# Antibody contacts on a YlxR domain-containing protein

The covered surface of this YlxR domain-containing protein was mainly an acidic helix near its C-terminus, with a neighbouring strand and loop. The binder was an antibody Fv. Every structure and effect described here came from computer prediction, not measurement.

Target: MKQRKVPLRKCVACHEMMPKKQLIRVVKTPEDEVLIDLTGKKSGRGAYLCGKAACFKLAQKSKALDRALKHSVHPDIYEQLSRDFAAVEEEFLAAQGSVQDE

Starting Fv: VH: QVQLVQSGAEVQKPGASVKVSCKASGYTFTYSNMNWVRQATGQGLEWMGWMNHDGDKTGYAQKFQGRVTLTRNTSISTAYMELTSLRSEDTAVYYCATLVLPTTQGTPSRYYWGQGTLVTVSS VL: DIQLTQSPSSLSASVGDSVTITCRASQGISYYLAWYQQRPGKVPEVLIYAAKYLQSGVPSRFSGSGSGTDFTLTISSLQPEDVATYYCQKSGGRPRTFGQGTRLEIK

Computed backbone of the complex, before any changes:
Amino acid sequence: MKQRKVPLRKCVACHEMMPKKQLIRVVKTPEDEVLIDLTGKKSGRGAYLCGKAACFKLAQKSKALDRALKHSVHPDIYEQLSRDFAAVEEEFLAAQGSVQDE
Amino acid sequence: QVQLVQSGAEVQKPGASVKVSCKASGYTFTYSNMNWVRQATGQGLEWMGWMNHDGDKTGYAQKFQGRVTLTRNTSISTAYMELTSLRSEDTAVYYCATLVLPTTQGTPSRYYWGQGTLVTVSS
Amino acid sequence: DIQLTQSPSSLSASVGDSVTITCRASQGISYYLAWYQQRPGKVPEVLIYAAKYLQSGVPSRFSGSGSGTDFTLTISSLQPEDVATYYCQKSGGRPRTFGQGTRLEIK
Repeated sequence: MKQRKVPLRKCVACHEMMPKKQLIRVVKTPEDEVLIDLTGKKSGRGAYLCGKAACFKLAQKSKALDRALKHSVHPDIYEQLSRDFAAVEEEFLAAQGSVQDE
Repeated sequence: QVQLVQSGAEVQKPGASVKVSCKASGYTFTYSNMNWVRQATGQGLEWMGWMNHDGDKTGYAQKFQGRVTLTRNTSISTAYMELTSLRSEDTAVYYCATLVLPTTQGTPSRYYWGQGTLVTVSS
Repeated sequence: DIQLTQSPSSLSASVGDSVTITCRASQGISYYLAWYQQRPGKVPEVLIYAAKYLQSGVPSRFSGSGSGTDFTLTISSLQPEDVATYYCQKSGGRPRTFGQGTRLEIK
């Protein structure tokens, strides 16, 4: 029997492979909205970023989301995403490395 | 518009149980975690626990482990907190709270709180 | 579990003053700290998350700083509507513990 494999994705900023649960998906929807997608269920082209502030800054500076989403992302949208990443990282990612009570 | 509307005030006797509801509207219920916080009269805030957005994981503060159970009914967008073996020190206002992500780019994420539910435990 | 200790437990200041409230964690929590405001008779509201980011709609006279174990909330040019109790919270990981609160009054 094969061991279970943890799904991995590459962070588009730092290019490291890591478990998908440690990454935040950003999606370009069919309506050309660029949004954080925590469920993985939003339709559209997606890119993954690790939640570290340094990786988001790198993505911003290098326009990594523009390339990955094949969509021009306005600097104001990058800034709003940076603030949203900080909240998401607290609420969703920082809790995930621990033993779960359920 | 985002709202969290909680069930009404309750009076319970020591040893009983209480189940507080929190009905969500104005956002996609299953896209956010739900936190529960309480505040005894004249006291500070106390985090009780949370349920993740998928509904398959919960976490509780150690003080409440074994007495609190978080559940939900996604078909009516409602979260529940049940606290058992009530004591007088459980008299408090109980809040639900969540972080809501935007559905329109450029709109910031925002934290929302329910209006609170007073639970009074008296003999 | 991590303890959060706020200082002072209460303070009184005049409109226009600058005030500082501190929060100390018993062990390092990186930048996972939030600040809350609870006005009398109202539900708590987030002011600041991740130590320094203002929630949308929070006046710019509020600011947060710090990392590790020592954090501050600063209110510049105090206004009458700032009468409230302020709480810090360990906002990442579990448990998401609150500090004991700091009550602010206007002279």

Numbering is sequential along each chain, not by an antibody scheme. Binder residues are marked heavy or light, and the rest are the target's.

At the start, the light chain lay along the helix from Arg83 to Glu91. Heavy CDR3 reached from the helix to the strand at Glu33 and Val34, while heavy Tyr31 rested on the loop at Thr39.

## The helix from Glu89 to Ala95

In trial 1, heavy K57Q/light Y32H gave a predicted gain over the start. Heavy Lys57 had made no lasting contact, whereas glutamine lay against Ala95 and hydrogen-bonded to its backbone. Light His32 traded the tyrosine's hydrogen bond to Glu89 for one to Glu90, stayed against both, and added Leu93. Either change could have helped, and the pair became the current lead.

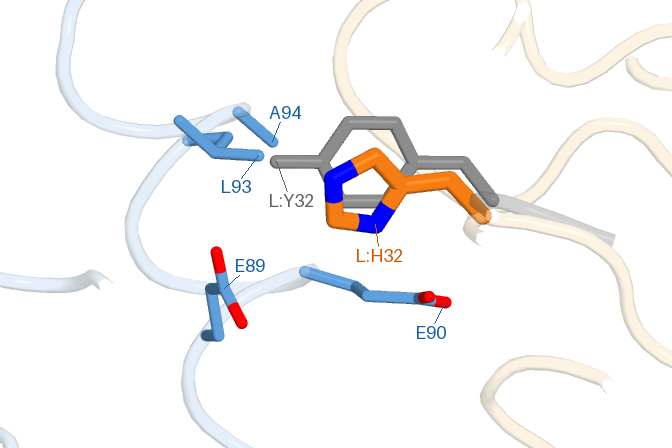
Light Y32H beside target Glu89, Glu90, Leu93 and Ala94, with the old side chain gray, the new one orange and the target blue. The close-ups each come from a single predicted structure, whose polar contacts are dashed; the text counts only contacts that most of the models share.

Trial 2, heavy N33H/light P95T, scored far below the current lead. Heavy Asn33 had hydrogen-bonded to the Glu91 side chain, but histidine bonded to its backbone instead. Light position 95 lost only a glancing contact with Gln100. The light chain also released Leu93 and Ala94, suggesting a wider disturbance.

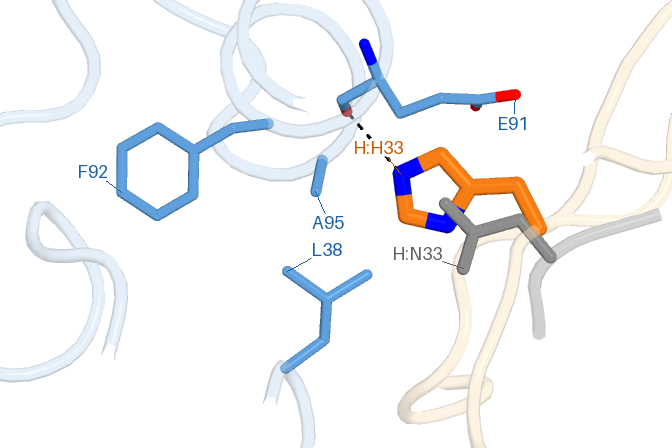
Heavy N33H with target Leu38, Glu91, Phe92 and Ala95.

Heavy N33D/light S91D, in trial 3, was strongly disfavored by the calculation, which could not place the antibody with confidence. Heavy Asn33 and light Ser91 had hydrogen-bonded to Glu91 and Glu90, respectively. Aspartates would put negative charge against both glutamates, so repulsion was a likely cause.

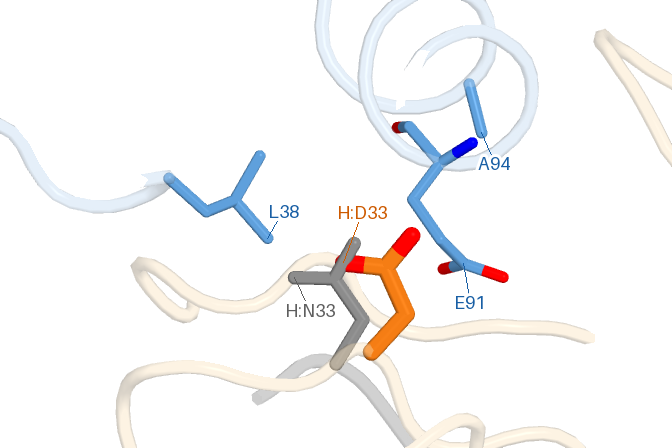
Heavy N33D overlaid on the earlier design's pose, with target Leu38, Glu91 and Ala94.

## Heavy CDR3 and the light-chain loops

Trial 4 combined heavy P108Y/light R94T for a predicted loss. Heavy Tyr108 lay against Gln80 and Arg83, where proline had only brushed the helix. Light Thr94 gave up the arginine's hold on Ala94 for Gly97 and Ser98, and heavy Asn35 replaced heavy Asn33 as a partner of Glu91. The new contacts apparently did not repay those displaced.

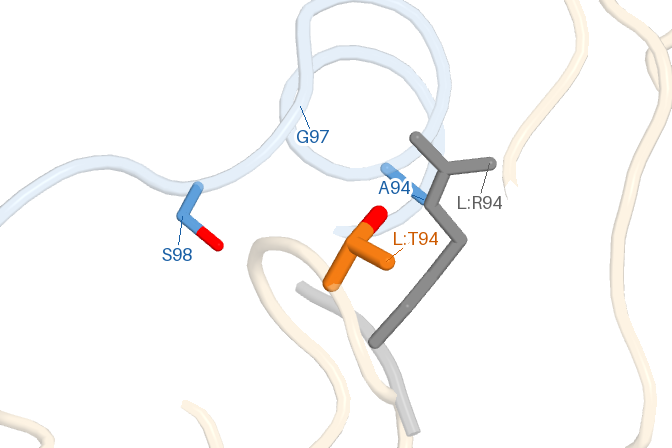
Light R94T with target Ala94, Gly97 and Ser98.

With heavy L99P/light Y53L, trial 5 showed a large predicted loss. Heavy Leu99 had covered Ala87, Val88 and Glu91, but proline kept only Glu91. Light Leu53 scarcely reached Ala86, where tyrosine had covered both it and Arg83. The pose shifted, plausibly because two supports on the helix shrank together.

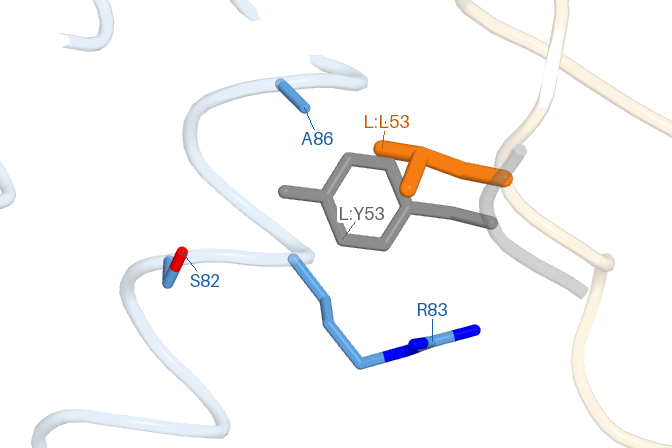
Light Y53L with target Ser82, Arg83 and Ala86.

In trial 6, heavy T104G/light G92K scored well below the current lead. Heavy position 104 stayed marginal to the interface. Light Lys92 formed a salt bridge with Glu89 and contacted Glu90 and Ala94, far more than glycine had done. However, light His32 left Leu93 and heavy Trp50 left Ala94, so the lysine may have displaced useful packing.

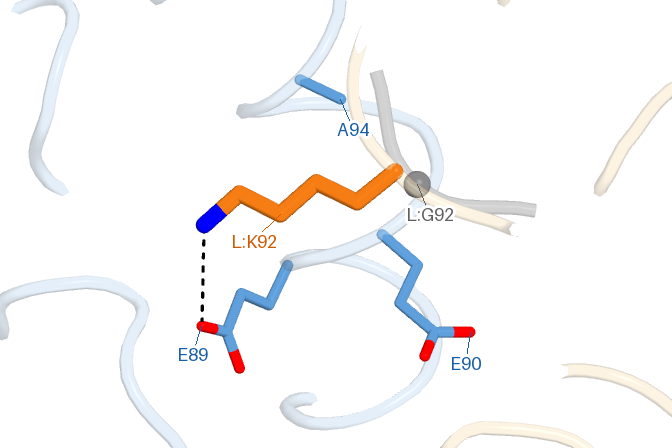
Light G92K with target Glu89, Glu90 and Ala94.

The calculation disfavored heavy Q105G/light H32Y in trial 7. Heavy Gly105 kept its backbone bond to Glu33 but lacked the glutamine's bond to Val34 and its packing against Glu33 and Ile77. Light Tyr32 switched its hydrogen bond back to Glu89 and lost Leu93. Both changes removed contacts, and either could have been responsible.

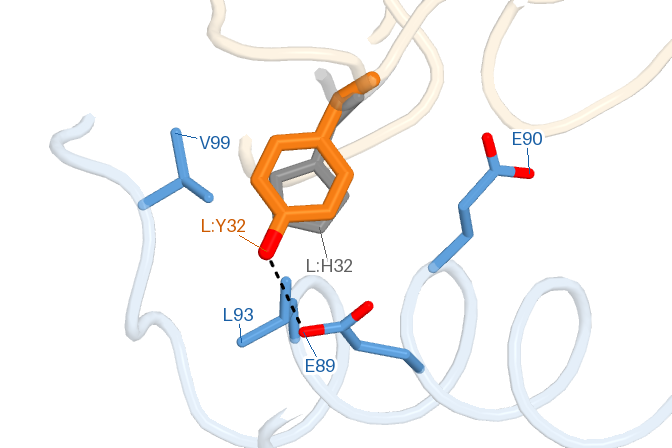
Light H32Y with target Glu89, Glu90, Leu93 and Val99.

Heavy Q105N/light R94L was favored by the calculation in trial 8. The shorter amide at heavy 105 retained the bonds to Glu33 and Val34 and the contact with Ile77, and added a hydrogen bond to Gln80. Light Leu94 lost the arginine's hydrogen bond but still sat against Ala94, a reasonable nonpolar match. Heavy Trp50 also gained a bond to Glu91. Both changes entered the current lead.

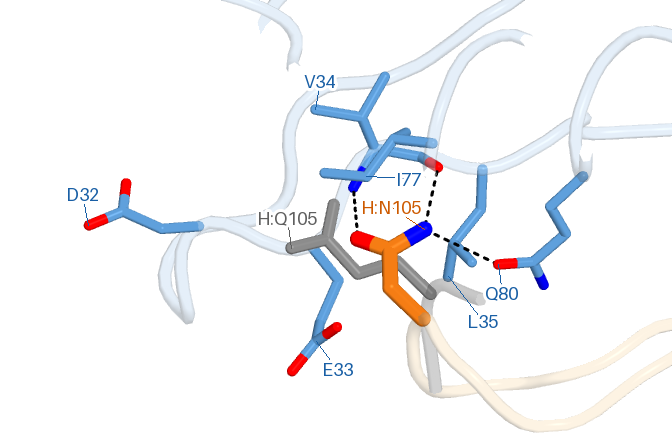
Heavy Q105N with target Asp32, Glu33, Val34, Leu35, Ile77 and Gln80.

## Around Glu90 and Ala94

Trial 9, light Y31H/G92S, brought a predicted loss. Light His31 kept the hydrogen bond to Glu89 without the tyrosine's packing, and light Ser92 bonded to the Glu90 backbone, which glycine had only skirted. Heavy-chain bonds to Glu91, Lys41 and Ala95 disappeared, perhaps outweighing that addition.

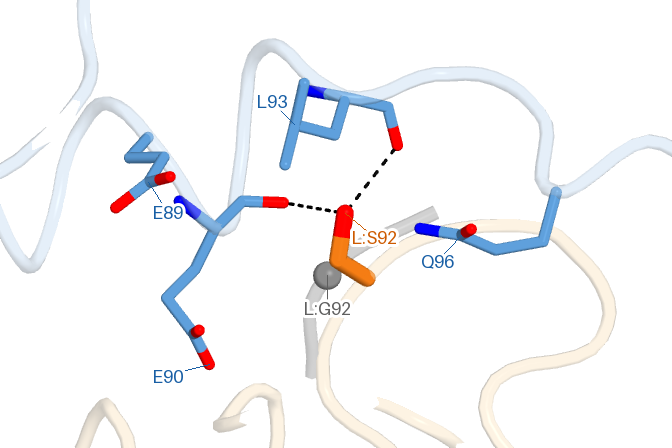
Light G92S with target Glu89, Glu90, Leu93 and Gln96.

For heavy Y111I/light G92D in trial 10, the predicted loss was large. Heavy Ile111 lost the tyrosine's faint contacts with Ala87 and Glu90. Light Asp92 pressed against Glu90, bringing like charges together. Light His32 lost its bond to that glutamate and light Leu94 left Ala94, consistent with crowding as well as repulsion.

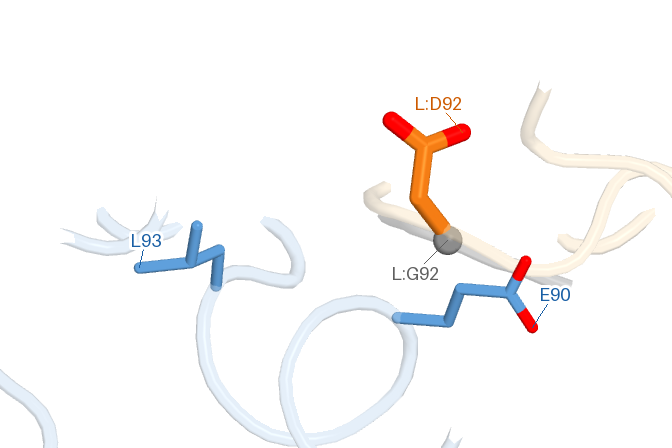
Light G92D with target Glu90 and Leu93.

Trial 11 tested heavy T104S/light L94Y, which scored below the current lead. Heavy Ser104 no longer rested on Glu33 as threonine had. Light Tyr94 gave up Ala94 and only grazed Ala95, suggesting that the ring fitted less well than leucine.

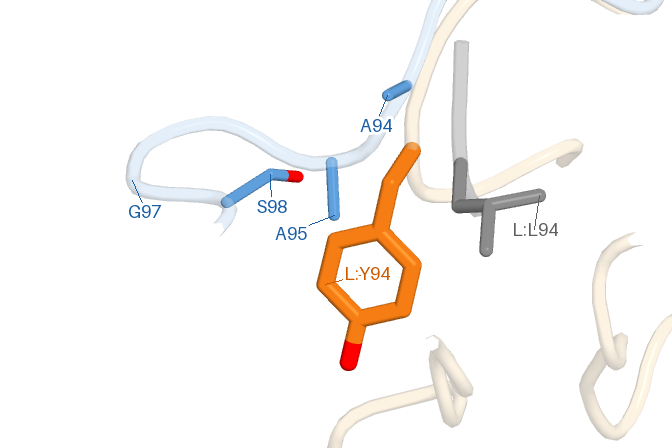
Light L94Y with target Ala94, Ala95, Gly97 and Ser98.

Heavy T58D/light S91M scored about level with the current lead in trial 12 and was not kept. Neither residue at heavy 58 made lasting contact. Light Met91 replaced the serine's hydrogen bond to Glu90 with packing, while the backbone of light Gly92 picked up a bond to Glu90. That serine hydroxyl therefore seemed dispensable.

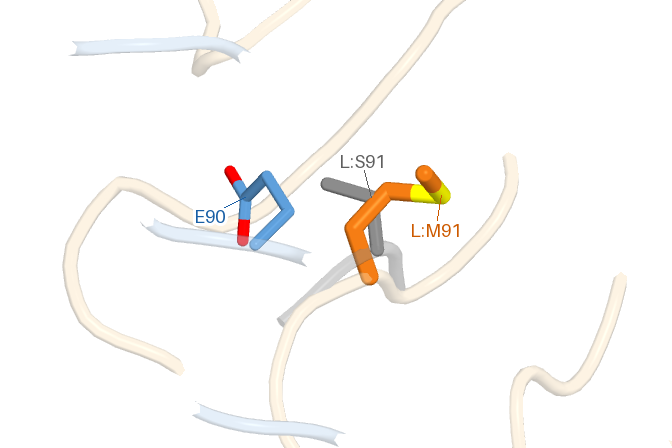
Light S91M with target Glu90.

In trial 13, heavy L99M/light R96I was heavily disfavored by the calculation. Heavy Met99 extended the leucine's contact with Ala87 to Val88 and Glu91. Light Ile96, though, lost the arginine's salt bridge with Glu91 and its bond to the Glu90 backbone. Leaving Glu91 without that positive partner was the likelier cause, although neither change was tested alone.

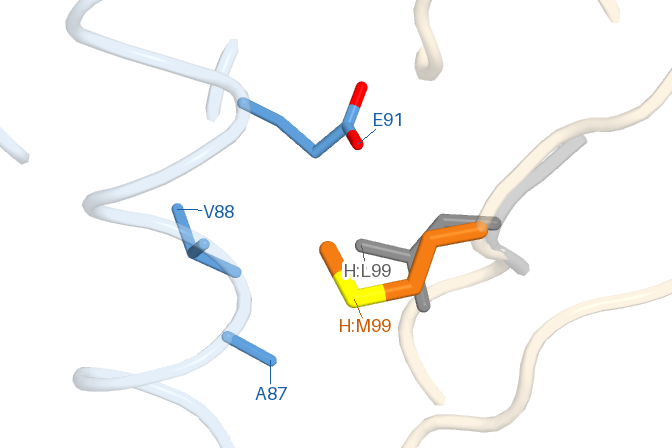
Heavy L99M with target Ala87, Val88 and Glu91.

## The Leu38 loop and the flanking contacts

Trial 14, heavy Y31D/H53Y, scored above the current lead and replaced it. Heavy Asp31 largely surrendered the tyrosine's contacts with Thr39, Lys41 and Lys42. Heavy Tyr53 covered both Leu38 and Thr39, where histidine had covered only Thr39. The ring may have suited nonpolar Leu38, and the acid the nearby lysines, though heavy Asp31 formed no salt bridge.

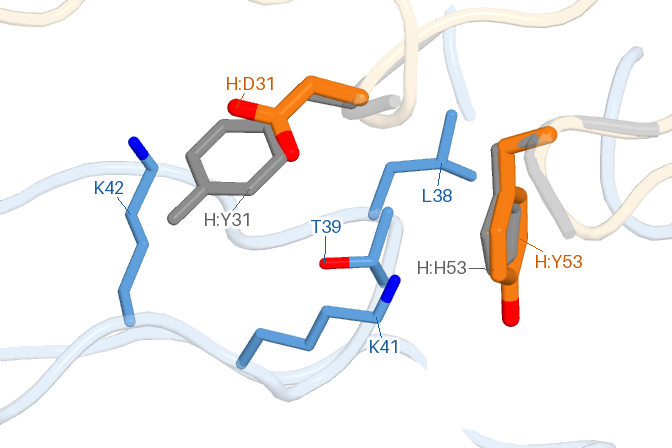
Heavy Y31D/H53Y with target Leu38, Thr39, Lys41 and Lys42.

A large predicted loss followed heavy T58I/light G92V in trial 15. Heavy Ile58 lost only a slight contact with Ser98. Light Val92 packed against Leu93, but heavy-chain bonds to Glu91, Lys41 and Ser98 broke. Charged, polar and nonpolar replacements for light Gly92 had all accompanied losses, suggesting a need for glycine's small size or backbone freedom.

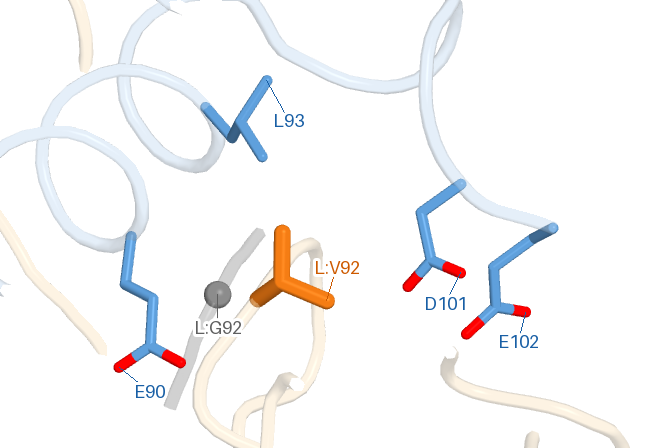
Light G92V with target Glu90, Leu93, Asp101 and Glu102.

Trial 16, heavy Y53H/light H32Y, was disfavored by the calculation. Heavy His53 only brushed Leu38 and Thr39, while light Tyr32 again gave up Leu93 and the bond to Glu90. This supported keeping heavy Tyr53 and light His32, without separating their contributions.

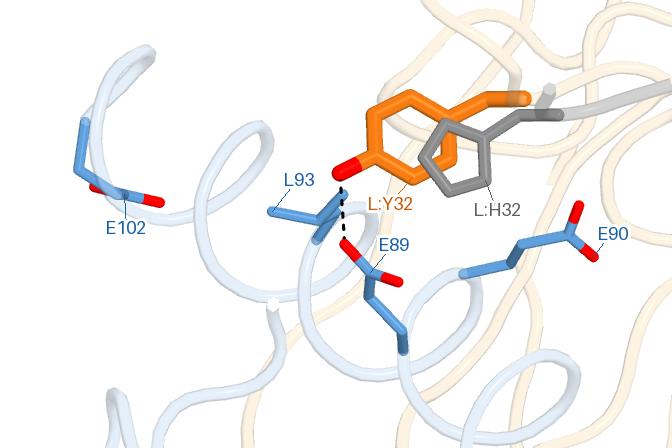
Light H32Y with target Glu89, Glu90, Leu93 and Glu102.

Heavy T30A/S109G made no clear predicted difference in trial 17, and the current lead stood. Heavy position 30 stayed at the fringe of Thr39. Heavy Gly109 bonded to Asp84 through its backbone, apparently making up for the missing serine hydroxyl.

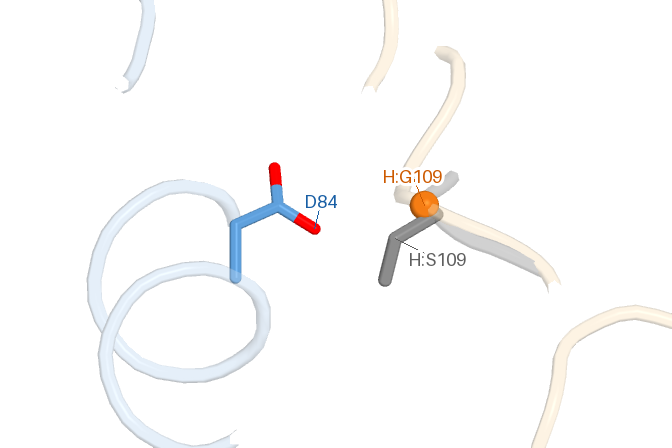
Heavy S109G with target Asp84.

In trial 18, heavy N33R/N105Y scored far below the current lead. Heavy Arg33 exchanged the asparagine's bond to the Glu91 side chain for bonds to the backbone of Glu91 and Phe92, forming no salt bridge. Heavy Tyr105 kept Glu33 and Ile77 but lost the bonds to Val34 and Gln80. Both sites seemed better suited to a small amide.

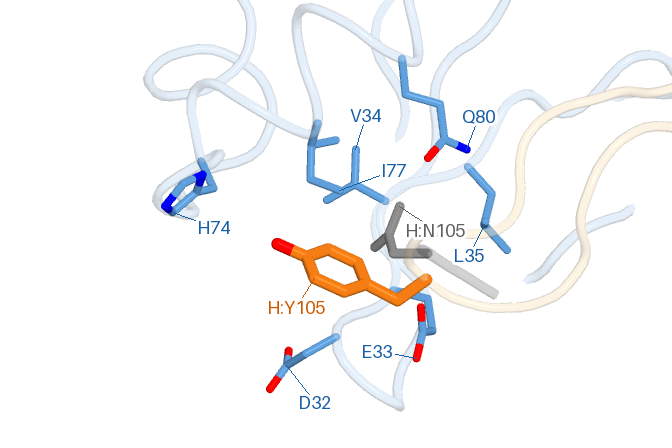
Heavy N105Y with target Asp32, Glu33, Val34, Leu35, His74, Ile77 and Gln80.

## The whole interface

The best design came from trial 14 and carried heavy Y31D/H53Y/K57Q/Q105N and light Y32H/R94L. It scored far above the start, with a confidently predicted interface.

Final Fv: VH: QVQLVQSGAEVQKPGASVKVSCKASGYTFTDSNMNWVRQATGQGLEWMGWMNYDGDQTGYAQKFQGRVTLTRNTSISTAYMELTSLRSEDTAVYYCATLVLPTTNGTPSRYYWGQGTLVTVSS VL: DIQLTQSPSSLSASVGDSVTITCRASQGISYHLAWYQQRPGKVPEVLIYAAKYLQSGVPSRFSGSGSGTDFTLTISSLQPEDVATYYCQKSGGLPRTFGQGTRLEIK

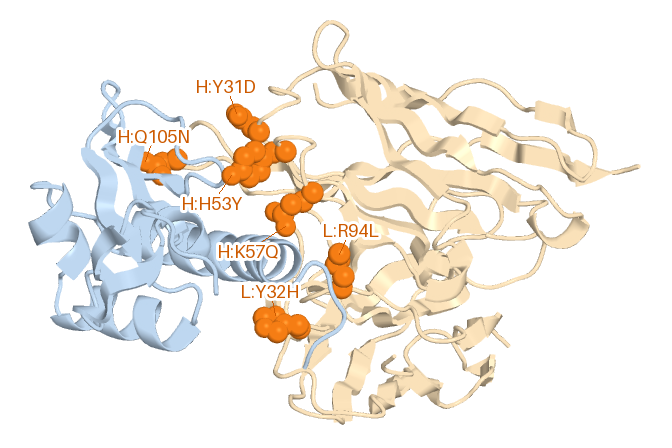
The final complex, with the target pale blue, the binder pale orange and the side chains that differ from the start as orange spheres.

## What the target wants

Since changes came in pairs, preferences at single positions remain inferences. The predictions favored well-placed partners for the helix glutamates: light Tyr31 for Glu89, light His32 for Glu90, and heavy Asn33, heavy Trp50 and the positive light Arg96 for Glu91.

Around these, they favored close packing, with light Tyr49 and light Tyr53 over Arg83, heavy Leu99 and heavy Leu101 on Ala87 and Val88, and light Leu94 on Ala94. At the edges, they favored amides that could reach target backbone, heavy Asn105 at Val34 and heavy Gln57 at Ala95. On the loop, they favored an aromatic heavy Tyr53 over Leu38 and Thr39, with acidic heavy Asp54 paired to Lys41.

The predictions argued against acids facing Glu90 or Glu91, against replacing heavy Asn33 or light Arg96, and against adding a side chain at light Gly92. Light 91 and heavy 109 appeared able to do without their hydroxyls. A new contact, even a salt bridge, was no assurance of a predicted gain when established contacts were lost with it.